The chemical problem at this site on 5-carboxymethyl-2-hydroxymuconate isomerase, from Alphaproteobacteria, is how to grip a helical surface made mostly of charged and polar side chains. Those groups are comfortable in water, so a binder has to compensate them for the water it displaces. The binder here is a 113-residue nanobody. All the structures and outcomes below are computed, and none is measured.

Target sequence: MPHMVISYSKALAEKIDIQQLTQAIWDSADKTGLFTPQAIKVRAFPVEHYVTANTDQPFVHVDAKLFEGRTVEQKQSMLSGYFDVIANLVADDVSISVEAIELAKSNYLKR

Starting nanobody: DVQLVESGGGLVQPGGSLRLSCAASESILEFYSMAWYRQGPGEQRELVAVINQYGDIKYADSVKGRFTISRDNAKNMVYLLMSNLRPEDTAVYYCNRRSIGPWGQGTQVTVSS

This is the structural model for those sequences.
């Protein structure tokens, strides 16, 4: 843990390098100092069918999954970092949202 | 929910300098990327400079080498030092958390002989 799951409008891949985006989110997560680097996982899913503000406005959304126990300030700083790296890569008309999703350690296993 | 107040604008001659200030109503600016924008008459608002919470900085090409963004987290302040001002820098200047929150009133900068 953590996992950052990126959803993005499919056509956005014609404008930006999605692998670069996943790496930028990984780097931002590592820079927080909240996580062991070996535990950080980032992946992106293209979305073909969507409505954004009753239009087809392009978007990027990040679900940032992490264990409980961080402060509000730590989570806000983490989310601001993700927002910033996305904003540096996409056009101004792209909708950006990021959210923190906390879970208990008892609800997670990994190998 | 966070209010941002810009100040330090004014009338200045070409080649002159100004320092703009951005104050927040709450002591949380240190956790966010902060940016300066400007909007000239009849124009769209454009990004001028960004400073993230780690101190990394990015400038619009039109202001590189002339403008300096900085932050003072202890004072909850963000600054824009503008040097070698040109008439095309005339605009209302705004600070914001990368367009996330509400916009302040801005501060007018006018560069004229």
């Amino acid at each position: 843990m953590p996992h950052m799951v990126i959803s993005y409008s499919k056509a956005l891949a014609e404008k930006i390098d999605i692998q670069q985006l996943t790496q930028a989110i990984w780097d931002s997560a590592d820079k927080t100092g909240l996580f062991t680097p070996q535990a950080i996982k980032v992946r992106a899913f293209p979305v073909e069918h969507y409505v954004t503000a009753n239009t087809d406005q392009p978007f990027v959304h990040v679900d940032a999954k992490l264990f409980e126990g961080r402060t509000v300030e730590q989570k806000q700083s983490m989310l601001s970092g993700y927002f910033d790296v996305i904003a540096n890569l996409v056009a101004d008309d792209v909708s950006i949202s990021v959210e923190a999703i906390e879970l208990a350690k008892s609800n997670y296993l990994k190998r | 929910d966070v209010q941002l107040v810009e100040s330090g604008g004014g009338l200045v001659q070409p080649g002159g300098s100004l320092r703009l200030s951005c104050a927040a109503s709450e002591s949380i600016l240190e956790f966010y990327s902060m940016a300066w924008y400007r909007q000239g008459p009849g124009e769209q608002r454009e990004l001028v400079a960004v400073i993230n919470q780690y101190g990394d900085i990015k400038y619009a090409d039109s202001v590189k080498g002339r403008f300096t963004i900085s932050r003072d987290n202890a004072k909850n302040m963000v600054y824009l030092l503008m040097s070698n001002l040109r008439p095309e820098d005339t605009a209302v200047y705004y600070c914001n958390r990368r367009s996330i929150g509400p916009w302040g009133q801005g501060t007018q900068v006018t560069v004229s002989s």

Numbering runs sequentially along each chain, with no antibody scheme. Each mutant is made from, and compared with, the best design so far, which I call the parent sequence.

## Mutant 1: Y to R at position 32

The binder's Y32, in CDR1, rests against target S80. If the binder is given arginine here, it is predicted to bind far worse. The mutant has no reliable placement on the target, so I can only infer that a flexible, charged chain is a poor substitute for the flat ring. Y32 stays.

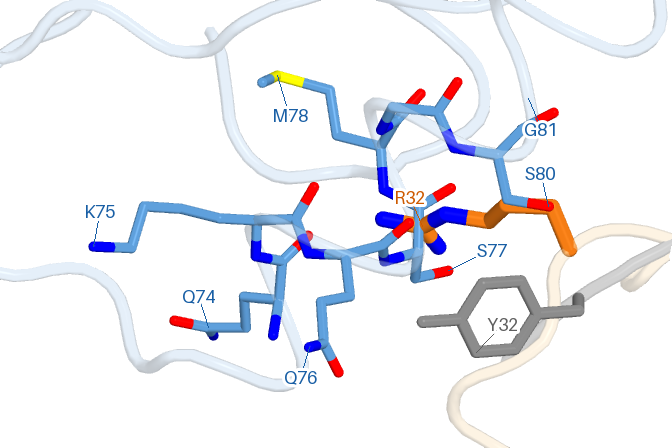
Y to R at position 32, laid onto the parent's pose, with the old side chain gray, the new one orange and target residues, including Q76, S77 and S80, blue. Throughout, dashed lines are the polar contacts of just the one model drawn; the text follows the consensus of the predictions, so the two can differ.

## Mutant 2: S to A at position 33

In CDR1, S33 touches and hydrogen-bonds to target D84, while its backbone bonds to target S80. In the alanine mutant, the predicted interaction is strengthened. The D84 hydrogen bond goes, but the other contacts remain. The hydroxyl may cost more to strip of water than its bond repays. A33 joins the parent sequence.

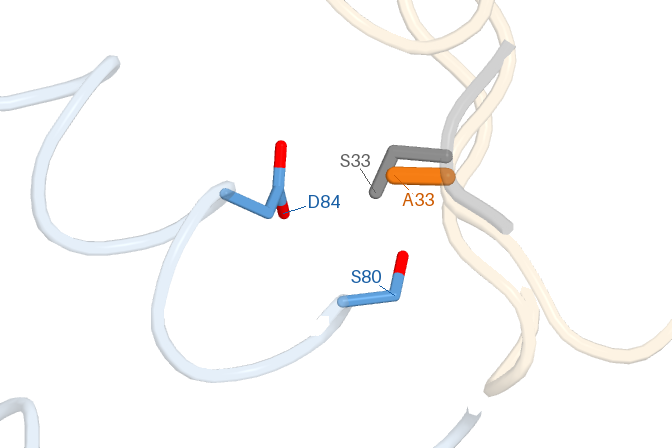
S to A at position 33, beside target S80 and D84.

## Mutant 3: Y to R at position 54

The CDR2 residue Y54 lies against target K31. Changing it to arginine is predicted to make the nanobody bind far worse. No trustworthy complex emerges. Placing a positive charge beside a lysine could hurt, though losing the ring may be enough by itself. The parent sequence keeps Y54.

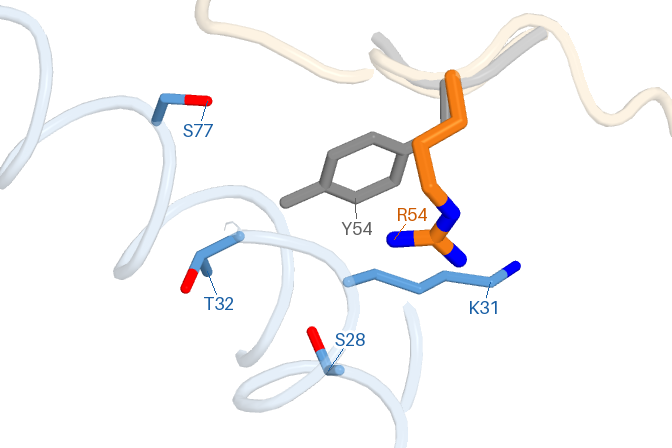
Y to R at position 54, overlaid on the parent's pose near target K31 and T32.

## Mutant 4: F to L at position 31

The binder's F31, in CDR1, contacts target E73 and S77. Leucine, placed in the parent sequence, shifts predicted binding favorably. It keeps both contacts and adds a backbone hydrogen bond to S77, perhaps because the smaller side chain lets the loop settle against the helix. L31 is carried forward.

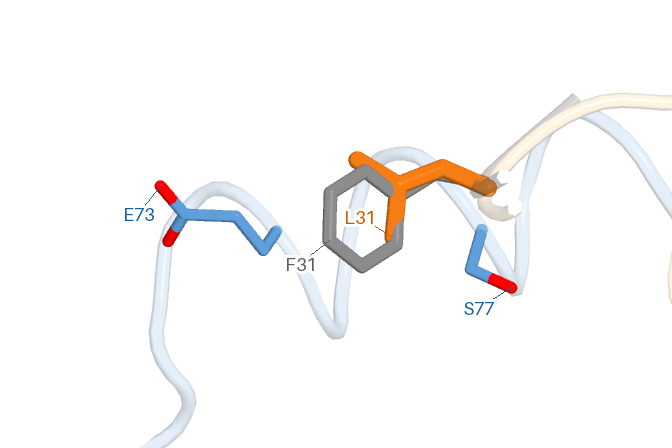
F to L at position 31, with target E73 and S77.

## Mutant 5: R to D at position 98

From CDR3, R98 leans on target F83, forms a salt bridge with D84 and hydrogen-bonds to N88. With aspartate here, the nanobody is expected to bind far worse. Its position on the target becomes uncertain. Aspartate is probably too short to replace those contacts, and it would face D84 with a like charge. R98 stays.

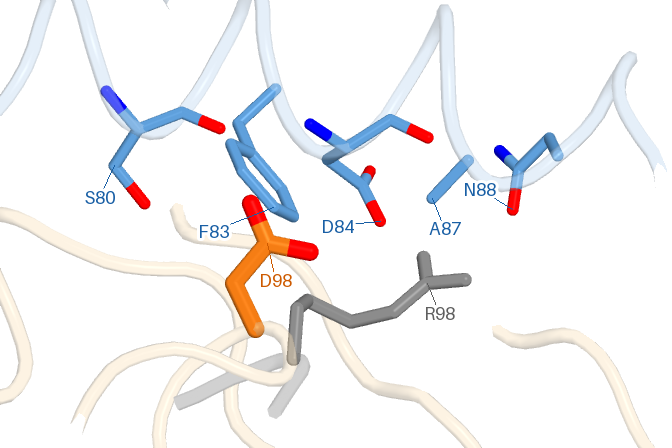
R to D at position 98, laid onto the parent's pose by target F83, D84 and N88.

## Mutant 6: S to H at position 99

S99, also in CDR3, has no consistent contact with the target. In the histidine mutant, the modelled interaction is weakened. Histidine finds no partner either, and the binder's L31 loses its backbone bond to target S77. That suggests an indirect effect on how the loops sit. The change is dropped.

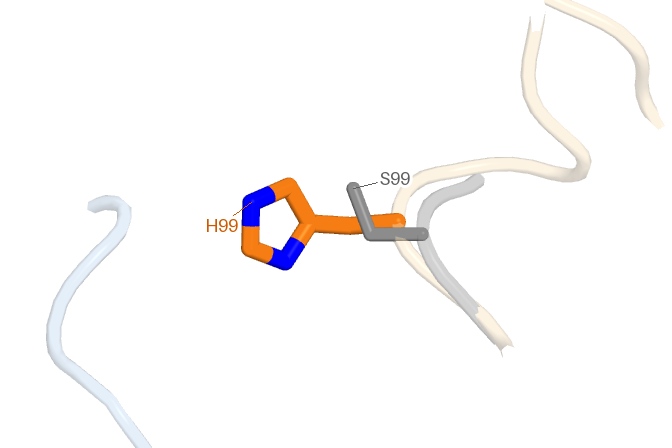
S to H at position 99, with no target residue close enough to be drawn.

## Mutant 7: Y to A at position 54

This change removes the binder's Y54 ring from its place against target K31. Alanine makes predicted binding far worse, and no dependable bound arrangement is found. Since a small neutral residue fares badly just as arginine does, loss of the tyrosine is the simplest explanation for both. Y54 is retained.

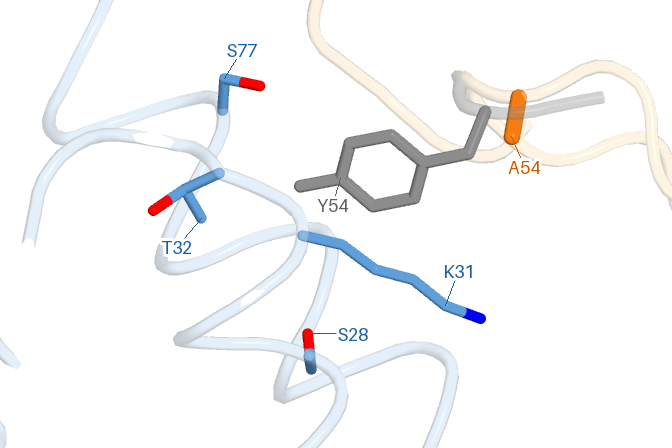
Y to A at position 54, near target S28, K31, T32 and S77.

## Mutant 8: E to R at position 30

E30, in CDR1, makes no lasting contact with the target. Putting arginine here shifts computed binding favorably. R30 forms a salt bridge with target E73, so the likely gain comes from replacing a like charge with an opposite one that can reach it. The parent sequence now carries R30, L31 and A33.

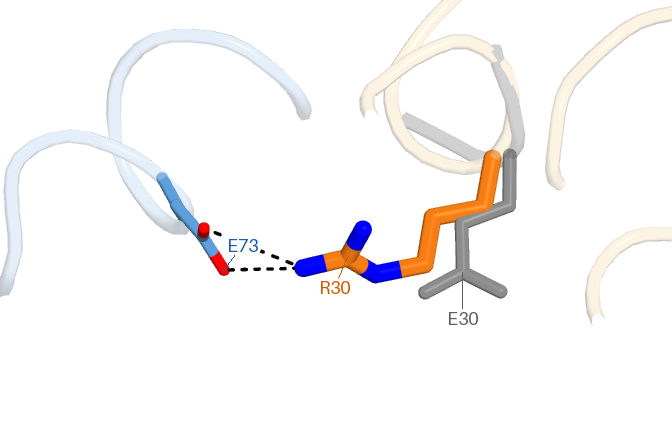
E to R at position 30, with target E73.

## Mutant 9: A to S at position 33

The binder's A33 touches target D84 and bonds through its backbone to S80. If serine is restored, the nanobody is predicted to bind worse. The hydrogen bond to D84 returns, but binder L31 loses its packing against target S77, as does binder Y32 against target Q76. The extra bond seems to come at the expense of the neighbors' fit. A33 stays.

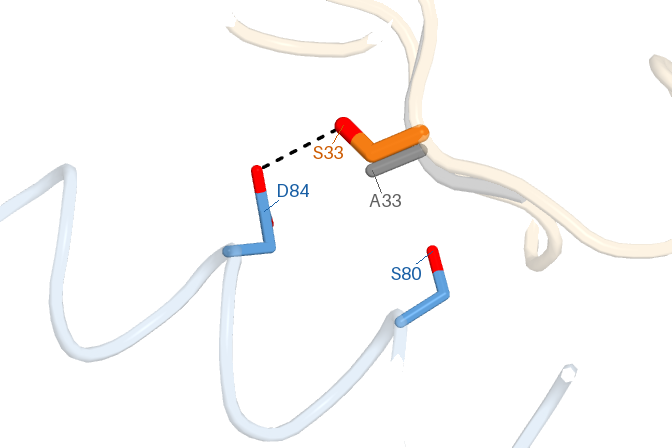
A to S at position 33, beside target S80 and D84.

## Mutant 10: L to K at position 31

The binder's L31 sits against target E73 and S77, with a backbone bond to the latter. In the lysine mutant, the predicted interaction is greatly weakened. Lysine touches E73 without forming a salt bridge, and its backbone bonds to target S80 instead. Binder Y32 also loses its hold on target Q76 and S80. A charge here apparently unseats the loop, even with an acid nearby, and L31 is kept.

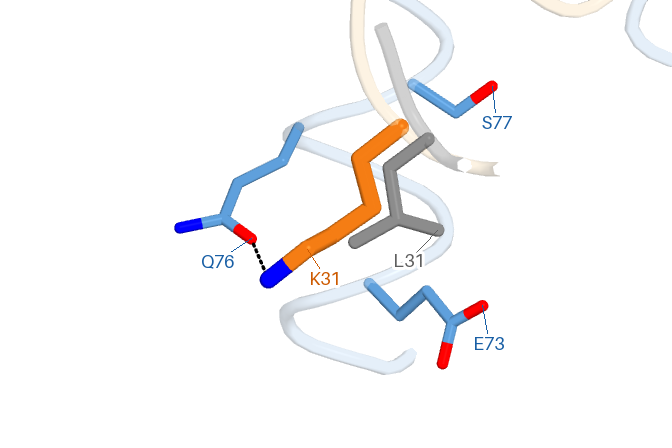
L to K at position 31, with target E73, Q76 and S77.

## Mutant 11: Y to H at position 32

In the current parent sequence, Y32 hydrogen-bonds to target Q76 and lies across Q76 and S80. Histidine is predicted to make the nanobody bind worse. It touches and hydrogen-bonds to S80 but gives up Q76, probably because the smaller ring cannot span both. Y32 remains.

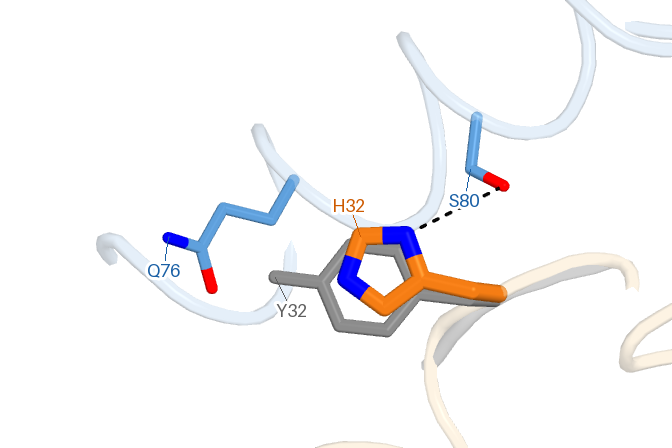
Y to H at position 32, with target Q76 and S80.

## Mutant 12: A to H at position 33

The binder's A33 is tucked against target D84, its backbone bonded to S80. Histidine in its place shifts predicted binding very unfavorably. There is no convincing complex to inspect, but a ring plausibly does not fit where the backbone runs so close to the helix. The change is discarded.

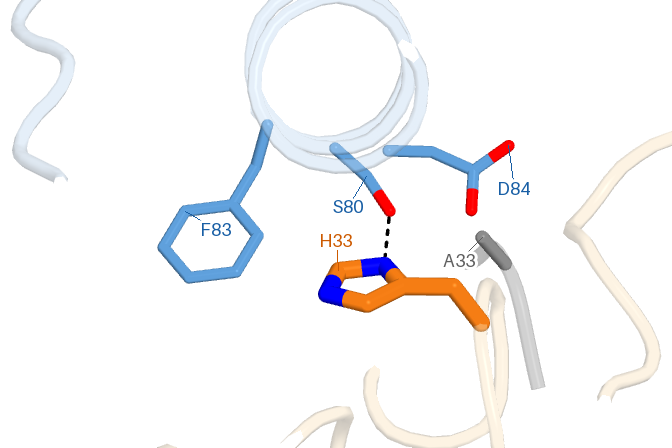
A to H at position 33, near target S80, F83 and D84.

## Mutant 13: V to T at position 50

V50, in CDR2, only grazes target D84. Given threonine, the nanobody is expected to bind about as well as before. T50 makes no persistent contact, which fits a swap between similar shapes at the margin of the interface. The parent sequence keeps valine.

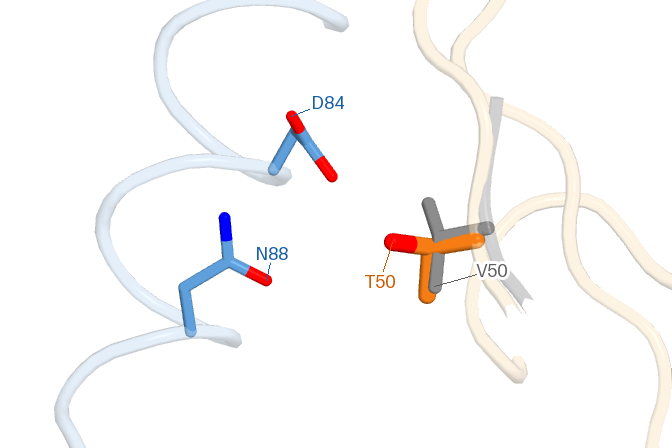
V to T at position 50, with target D84 and N88.

## Mutant 14: L to I at position 31

The binder's L31 contacts target E73 and S77 and has its backbone bond to S77. In the isoleucine mutant, the computed interaction is weakened. I31 touches target E73, Q76 and S77, its backbone bond moves to S80, and binder R98 gains a bond to the backbone of target D84. The added contacts do not explain the decline, though branching nearer the backbone may shift the loop. L31 stays.

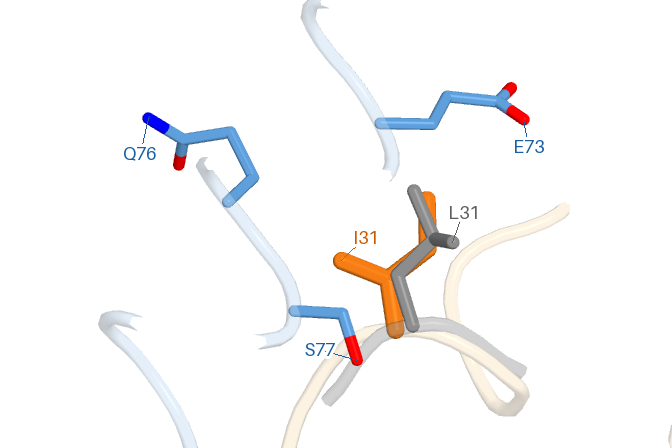
L to I at position 31, beside target E73, Q76 and S77.

## Mutant 15: Y to N at position 32

The binder's Y32 covers target Q76 and S80 and hydrogen-bonds to Q76. Asparagine makes modelled binding far worse. It merely brushes S80, and binder L31 stops packing against target S77. New hydrogen bonds, from the L31 backbone to target S80 and from binder K58 to the backbone of target N88, apparently cannot make up for the ring. Y32 is kept.

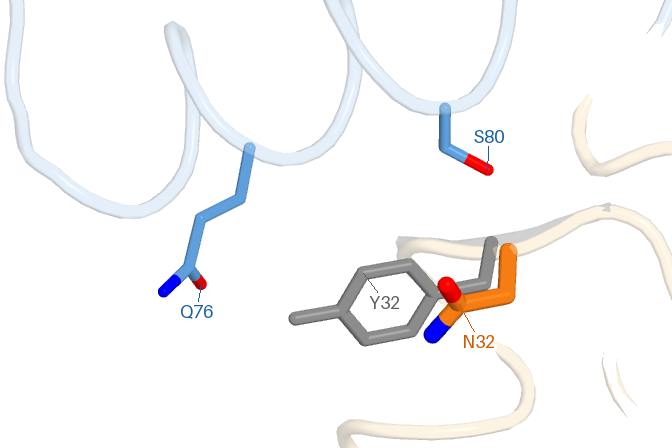
Y to N at position 32, with target Q76 and S80.

## Mutant 16: R to L at position 30

The binder's R30 pairs with target E73. Leucine here shifts predicted binding sharply for the worse. It only skims target S77, and binder L31 loses its packing there, although binder K58 and R98 gain bonds to the target backbone at N88 and D84, respectively. The missing salt bridge is the likeliest cause. R30 stays.

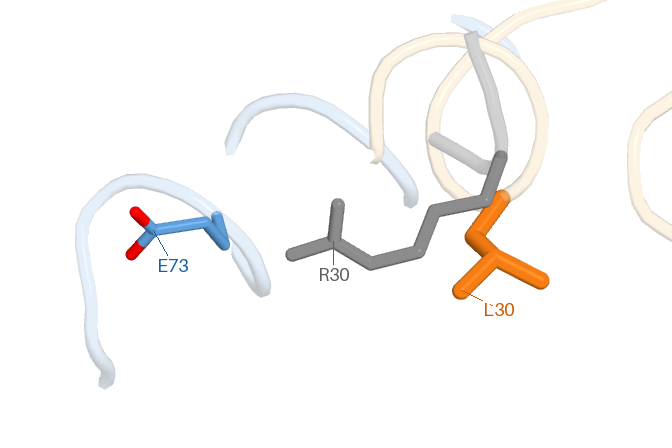
R to L at position 30, near target E73.

## Mutant 17: Y to S at position 32

This change takes away the binder's Y32 ring, which spans target Q76 and S80. With serine, the nanobody is expected to bind far worse. S32 hardly reaches S80. Binder L31 gains a backbone bond to that residue, while binder N52 loses its hydrogen bond to target D84. A hydroxyl seems of little use without the ring's reach and surface, so tyrosine remains.

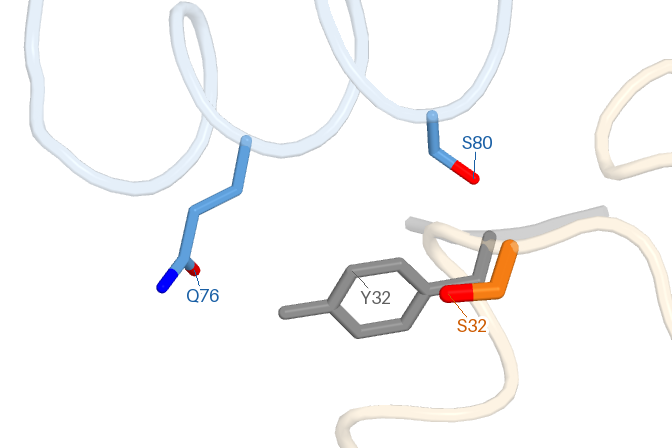
Y to S at position 32, beside target Q76 and S80.

## Mutant 18: L to F at position 31

The binder's L31, which touches target E73 and S77 and bonds to S77, reverts to the starting residue. In the phenylalanine mutant, the predicted interaction is weakened. F31 touches the same residues, but the backbone bond disappears, along with the salt bridge from binder R30 to E73. The bulkier ring may hold this stretch away from the helix. L31 is retained.

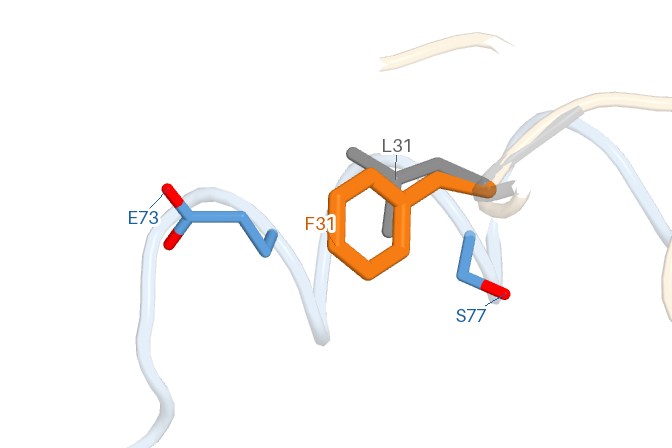
L to F at position 31, with target E73 and S77.

## The resulting design and the site's preferences

The best design combines E to R at position 30, F to L at position 31 and S to A at position 33, all in CDR1. It is predicted to bind far better than the starting nanobody.

Final sequence: DVQLVESGGGLVQPGGSLRLSCAASESILRLYAMAWYRQGPGEQRELVAVINQYGDIKYADSVKGRFTISRDNAKNMVYLLMSNLRPEDTAVYYCNRRSIGPWGQGTQVTVSS

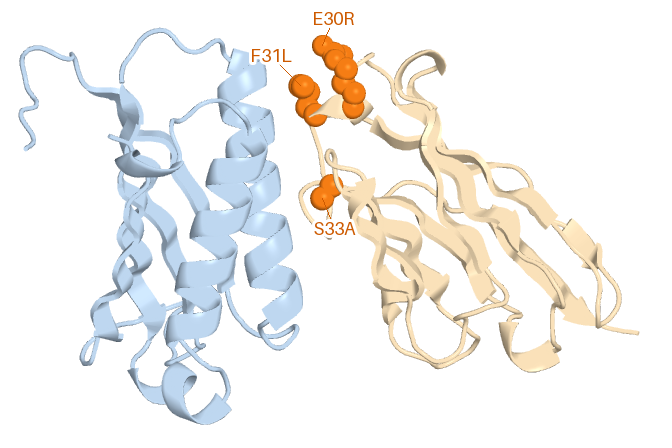
The whole final complex, with the target pale blue, the binder pale orange and the side chains that differ from the start as orange spheres.

The predictions favor a CDR1 fitted closely along the target helix that carries E73 through D84. Binder position 30 wants a long, positive side chain to meet E73. Position 31 prefers leucine to phenylalanine, isoleucine or lysine, and leucine alone among them makes the backbone bond to target S77. Position 32 wants tyrosine across target Q76 and S80, with histidine the least damaging replacement tried. Position 33 does best small and nonpolar.

Outside CDR1, the predictions favor keeping binder Y54 against target K31 and T32, and binder R98 against target F83, D84 and N88. The confidently modelled final interface also pairs binder N52, Q53, D56 and I100 with target D84, S77, K31 and F83, respectively, though no mutant tests those positions.

The changes to avoid, by these predictions, are removing the binder's rings at 32 or 54, adding bulk at 33, putting histidine at 99 or lysine at 31, and giving up the positive charge at 30 or 98. Even on this polar surface, an added hydrogen bond does not appear to help when the packing around it suffers.